The target was a DUF1488 domain-containing protein from Bradyrhizobium, and the binder was a 116-residue nanobody.

Target sequence: MPKSRSSRAQQRFAADKPDDSQHCPAGLDWDDLMPLTRDRIIGHDLERLAFRFTMLNEGEAVHCQISDAAMDELAGMQGTESSARQAQFLSLRETIERIASEIYDEAPRVQGYVVRIFMRHLGR

Starting nanobody: QLQLVESGGGLVQAGGSLRLSCTASGSSSRMGWFRQGPGKEREFVAVITKSDGSTYYVDSVKGRFTISRDNAKNTLYLQMNSLKSEDTAVYYCAARRIEDFIRDYWGKGTRVTVSS

This is the structural model for those sequences.
Amino acid sequence: MPKSRSSRAQQRFAADKPDDSQHCPAGLDWDDLMPLTRDRIIGHDLERLAFRFTMLNEGEAVHCQISDAAMDELAGMQGTESSARQAQFLSLRETIERIASEIYDEAPRVQGYVVRIFMRHLGR
Amino acid sequence: QLQLVESGGGLVQAGGSLRLSCTASGSSSRMGWFRQGPGKEREFVAVITKSDGSTYYVDSVKGRFTISRDNAKNTLYLQMNSLKSEDTAVYYCAARRIEDFIRDYWGKGTRVTVSS
């Protein structure tokens, strides 16, 4: 499987080499293993100012959201209107889902846990 | 800041076994092993998730190496069986953590030498 998803380097959110480490040349494995897989789009939630979606862990739905501020930051935009949020989400979906999957992987296992992506998760 | 300390490396004859350990100073999401052989670039060996224990291995070690972790002890293991001379390398522990943002951390490595 090629490493050539065009934004792979741009989808890394942390410094790769803090302690004389090297970036791994083996393609698919360190960054690509995800406990969550894609599921449904729910849509923009004006009350929460976030875009909501689901992912699956072994067939079970995991509710996720990304704040308006975080999604605009990923897009390099500001003030995106609600009517444009689904198109914005679709353009960033792979990146958003990788972030959601990593937050899920670190989180405690509690029923009803919602994965929430905020600006802080983007390293900016 | 997450610190990772590997142990368990050494000299072993081909066909033998070693078990590597890595103790992390705190919790993490995924953990894994990389290795760097003489004159080679660092390469991925194995990864394991925290949440469901899913694993993935580079093809050259499948069936011979087993990655595992003890989340309560923040400790990662690599059981290496049927060792070959080409497994000679410095083995590095890696972990991913989200304090404020996603970041990868690396240990200083433990040397494994497989002699014929």

Numbering runs sequentially along each chain, without an antibody scheme. The site, largely helical, comprised a hydrophobic patch at target W30 and L33, a helix presenting I99 and I103 beside the acidic E102, D105 and E106, and the chain's end around H121. Every structure and every effect on binding below came from computation rather than experiment. Each round altered the best design so far, called the template.

Round 1 modelled I98M with D100Q, and the pair appeared to impair binding. Binder I98 had rested against target E102, I103 and E106. Methionine kept I103 and a backbone hydrogen bond to E106, but its other packing moved to H121. At binder position 100, a backbone hydrogen bond switched from target H121 to G123. Neither change could be blamed alone, and both were dropped.

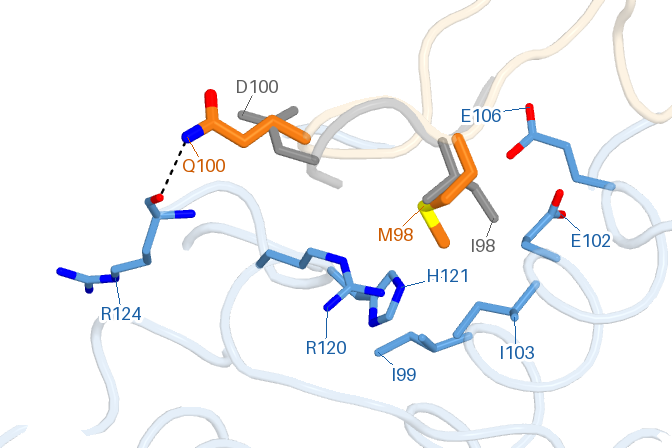
I98M and D100Q near target E102, I103, E106 and H121, with old side chains gray, new ones orange and target residues blue. Only one of the repeated predictions is pictured each time, with dashes for its possible hydrogen bonds; the text goes by what most predictions agree on, which may be fewer bonds.

Under F101L and I102L, in round 2, predicted affinity moved upward. Binder F101 had lain against target H121 and G123. In a shifted pose, L101 met the helix at I99, E102 and I103, and its backbone hydrogen-bonded to R98 and H121. Binder residue 102 left target F13, I99 and E102 for L74 and L122. Together the leucines seemed to suit these aliphatic surfaces, and this design became the template.

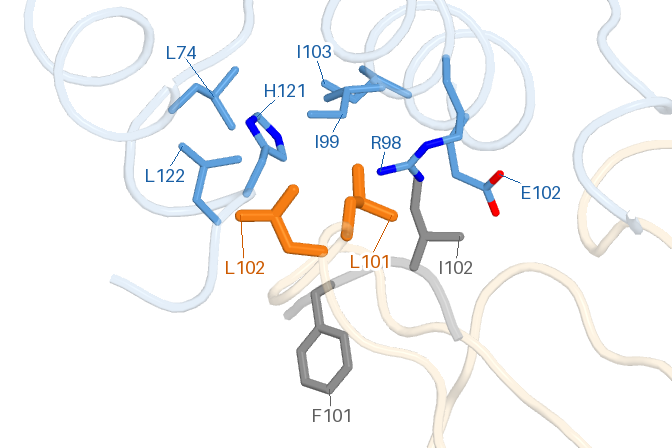
F101L and I102L among target L74, I99, I103, H121 and L122.

For the D104Y variant of round 3, predicted binding deteriorated. The aspartate had lain against target W30, whereas tyrosine hydrogen-bonded to D31. The binder moved, and its S29 and R30 lost their hydrogen bond and salt bridge to target E102, probably outweighing the new bond.

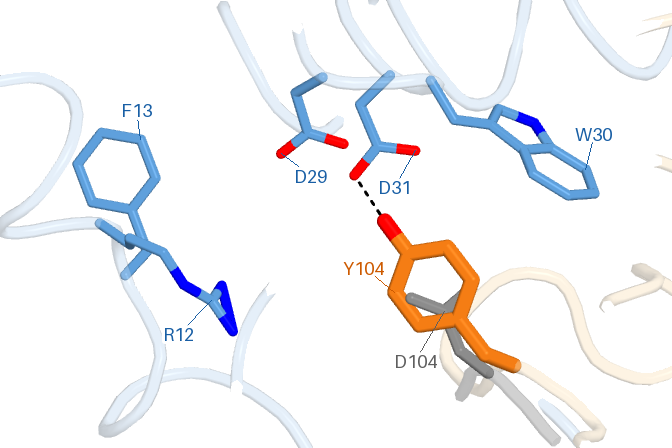
D104Y beside target D29, W30 and D31.

In round 4, the I98L and D104A variant was computed to engage the target less strongly than the template did. Leucine retained target I103 and E106 but lost H121, while alanine touched L28 instead of W30 as the pose changed. This round alone could not separate the two effects.

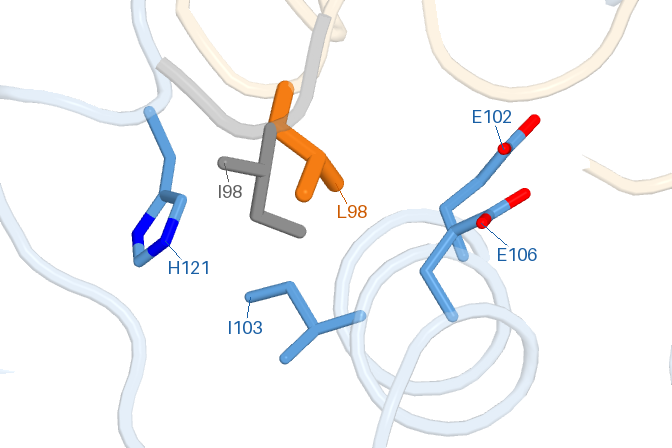
I98L near target E102, I103, E106 and H121.

Once G32V was introduced in round 5, binding was expected to decrease. Glycine had only grazed target W30. Valine packed against it, but the binder shifted and its F44 and V47 lost that same ring. Filling the space apparently displaced existing contacts.

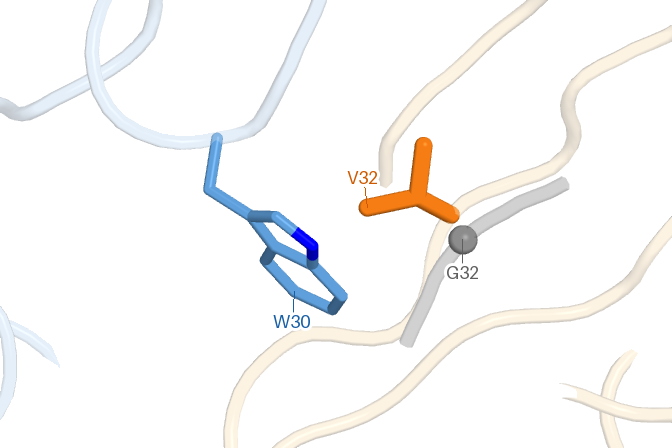
G32V beside target W30.

The G32L and K50R variant, modelled in round 6, was seemingly a far weaker binder. Leucine reached target W30, and arginine formed a salt bridge with target E106, which lysine had simply leaned on. However, binder R30 and F44 lost their packing against W30, again suggesting a disturbed fit around the tryptophan, although K50R may have contributed.

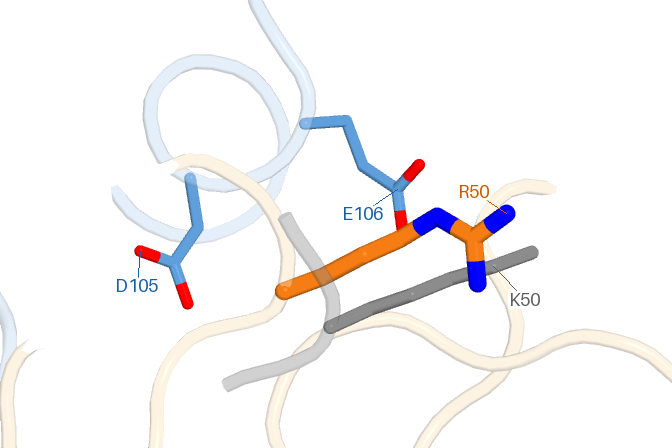
K50R near target D105 and E106.

Round 7 modelled L101Y, which appeared to impair binding. Tyrosine kept target I99, E102 and H121 but lost I103 and the backbone bond to R98, and binder L102 parted from target L122. A long, flat ring probably fitted this surface less well than leucine. The round 2 template still stood.

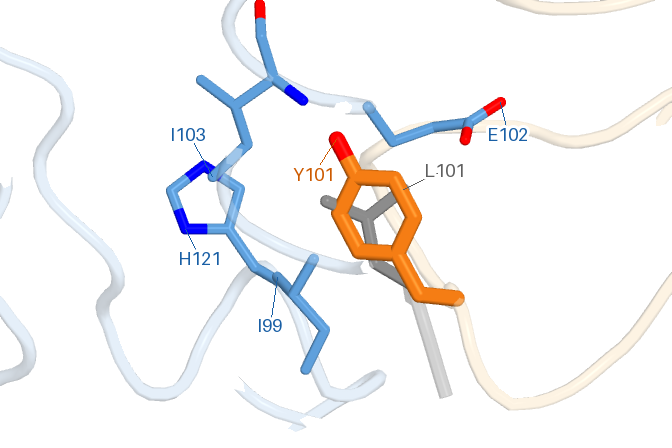
L101Y against target I99, E102, I103 and H121.

Under D52R, in round 8, predicted affinity rose. The aspartate had sat near target D105, placing two negative charges together. Arginine made a salt bridge there and hydrogen-bonded to the target backbone at Y104, D105 and A107. These gains presumably outweighed its closeness to the positive target R109, and D52R joined the template.

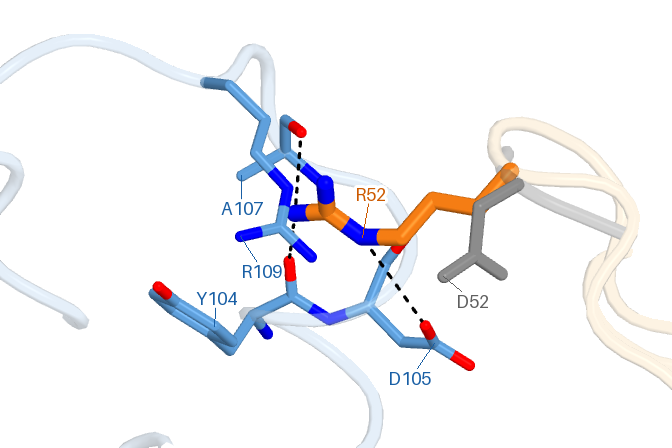
D52R with target Y104, D105, A107 and R109.

For G32F with V47L, in round 9, modelled binding persisted about unchanged. Binder V47 had touched target W30 and L33, but neither new residue held a steady contact. In the altered pose, binder R30 lost W30 and gained a salt bridge to target D105, perhaps in compensation. Bulk at position 32 was therefore not always costly, but the pair was not kept.

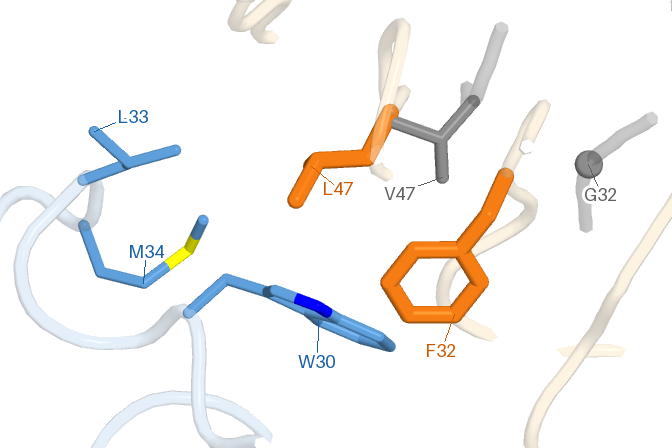
G32F and V47L near target W30, L33 and M34.

The R30V and L101D variant of round 10 was predicted to engage the target far less strongly than the template did. No reliable pose emerged, so only the old contacts offered clues. Binder R30 had linked the backbone of target W30 and L33 to E102, which valine's side chain could not do. Aspartate at 101 would have put negative charge beside target I99, I103 and the acidic E102. Either could have been damaging.

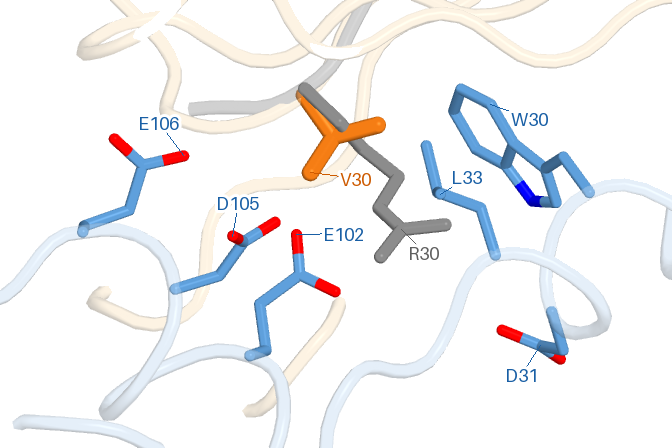
R30V, laid onto the earlier design's pose, near target W30, L33 and E102.

With S29H in round 11, binding was expected to stay level with the template. Histidine preserved serine's hydrogen bond to target E102 and its contact with E106. It also packed against E102, but binder R30 ceased to, an apparently even exchange. Serine stayed.

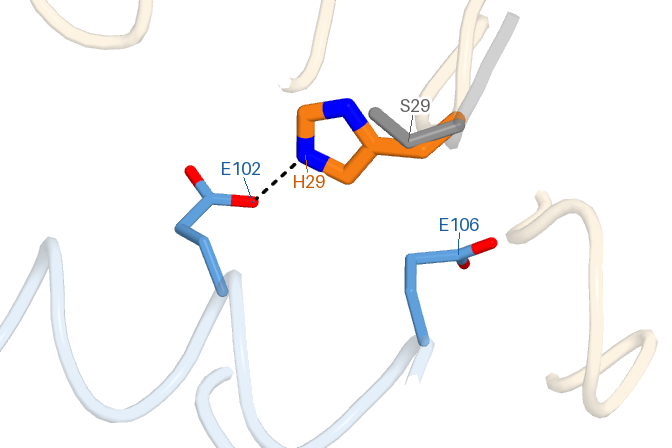
S29H beside target E102 and E106.

The S51I variant, modelled in round 12, seemed no different as a binder. Isoleucine still touched target E106 but lost serine's hydrogen bonds to it, while binder I98 regained target H121. Those bonds may have been worth little more than bonds to water. The change was set aside.

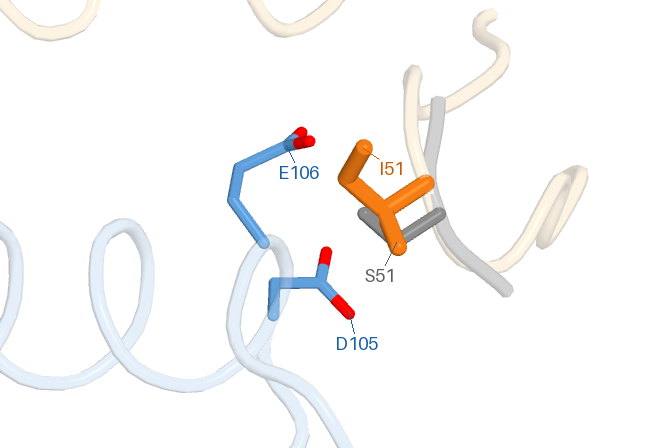
S51I near target D105 and E106.

Round 13 modelled E99D, which appeared to leave binding unaffected. Both residues bonded to target G123 backbone to backbone, an interaction that need not depend on side-chain length. The template kept its glutamate.

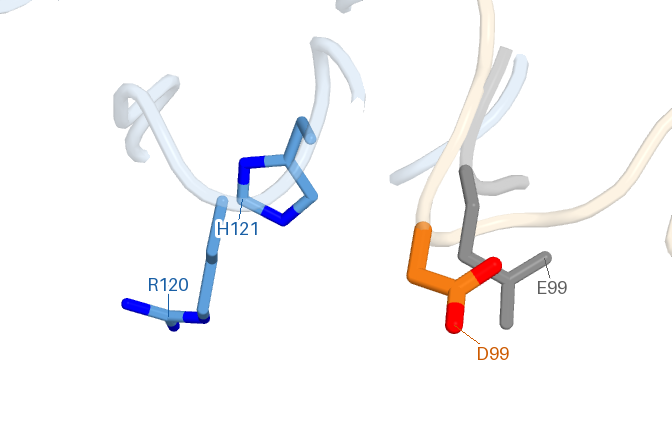
E99D near target R120 and H121.

Under I98L alone, in round 14, predicted affinity moved upward. In this template isoleucine touched only target I103, whereas leucine also reached E106. Binder R30 gained a salt bridge to target D105, although binder S29 lost its bond to E102. Leucine was carried forward. The result pointed to D104A as the liability in round 4, with the caveat that the template had since acquired D52R.

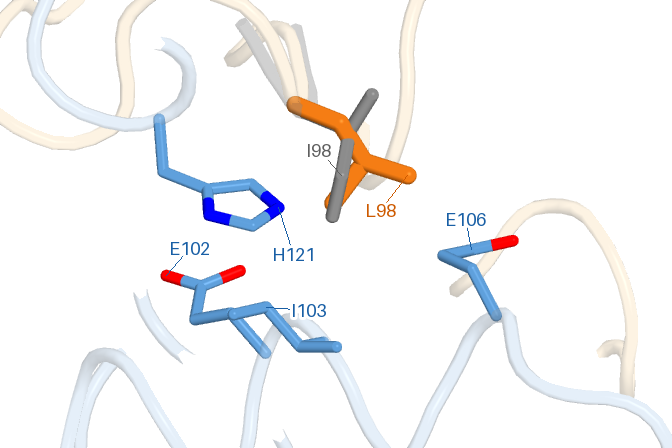
I98L beside target E102, I103, E106 and H121.

For S54N, in round 15, predicted binding remained about the same. Serine had scarcely reached target L33, and asparagine found no lasting partner, so the position seemed peripheral. Serine was retained.

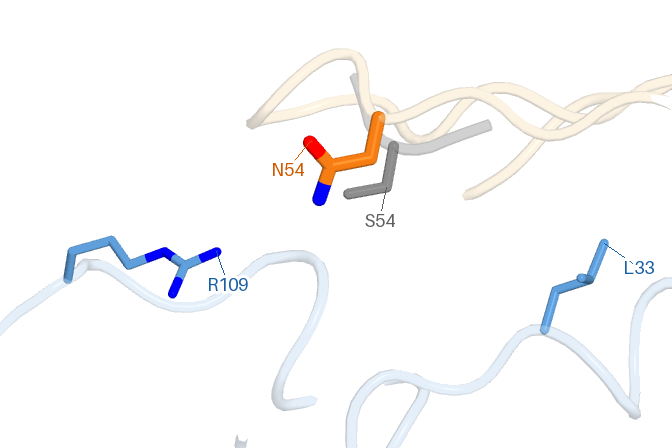
S54N with target L33 and R109.

In round 16, the T49V and K50N variant was computed to engage the target less strongly than the template did. Valine preserved threonine's contact with target D105, but asparagine lost the backbone bond to E106. Binder S51 also lost its backbone bond to E106, and binder R30 its bond to target L33. The pair may have unsettled this loop, and was discarded.

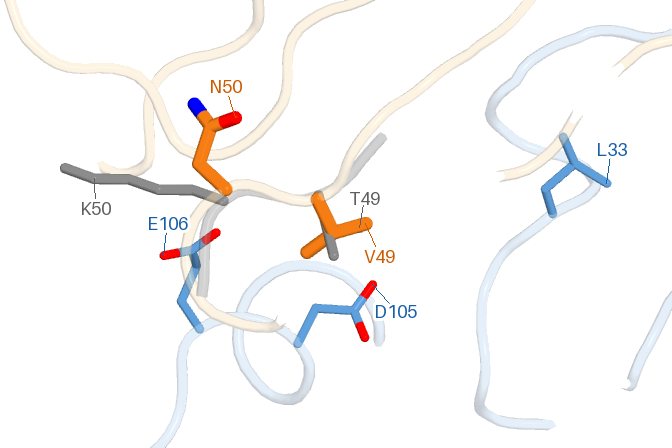
T49V and K50N near target L33, D105 and E106.

The best design was thus that of round 14, carrying D52R, I98L, F101L and I102L. It was predicted to bind far better than the starting nanobody, through a confidently modelled interface.

Final sequence: QLQLVESGGGLVQAGGSLRLSCTASGSSSRMGWFRQGPGKEREFVAVITKSRGSTYYVDSVKGRFTISRDNAKNTLYLQMNSLKSEDTAVYYCAARRLEDLLRDYWGKGTRVTVSS

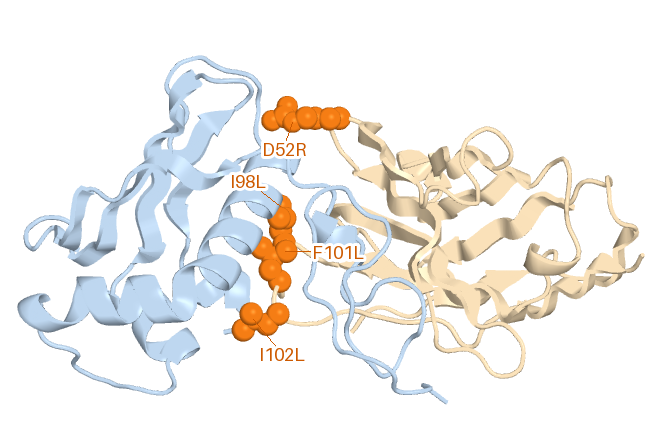
The final complex, with the target pale blue, the binder pale orange and side chains that differ from the start as orange spheres.

The predictions favored a binder that surrounded target W30, here with R30, F34, F44, V47, A94, R96 and D104. They also favored positive charge facing the acidic helix: binder R30 and R96 paired with target E102, and arginine at binder position 52 lay against target D105 and bonded to the nearby backbone. Leucine suited binder positions 98, 101 and 102, covering target I99, I103, L74 and L122. Binder positions 29, 51, 54 and 99 each tolerated the one substitution tried.

The features to avoid, on these predictions, were an acid at binder position 52, tyrosine at 101 and replacement of binder D104. Enlarging binder G32 never helped. Losing R30 while placing an acid at 101 was very costly, and altering T49 and K50 together was also unfavorable, though neither pair was tested apart.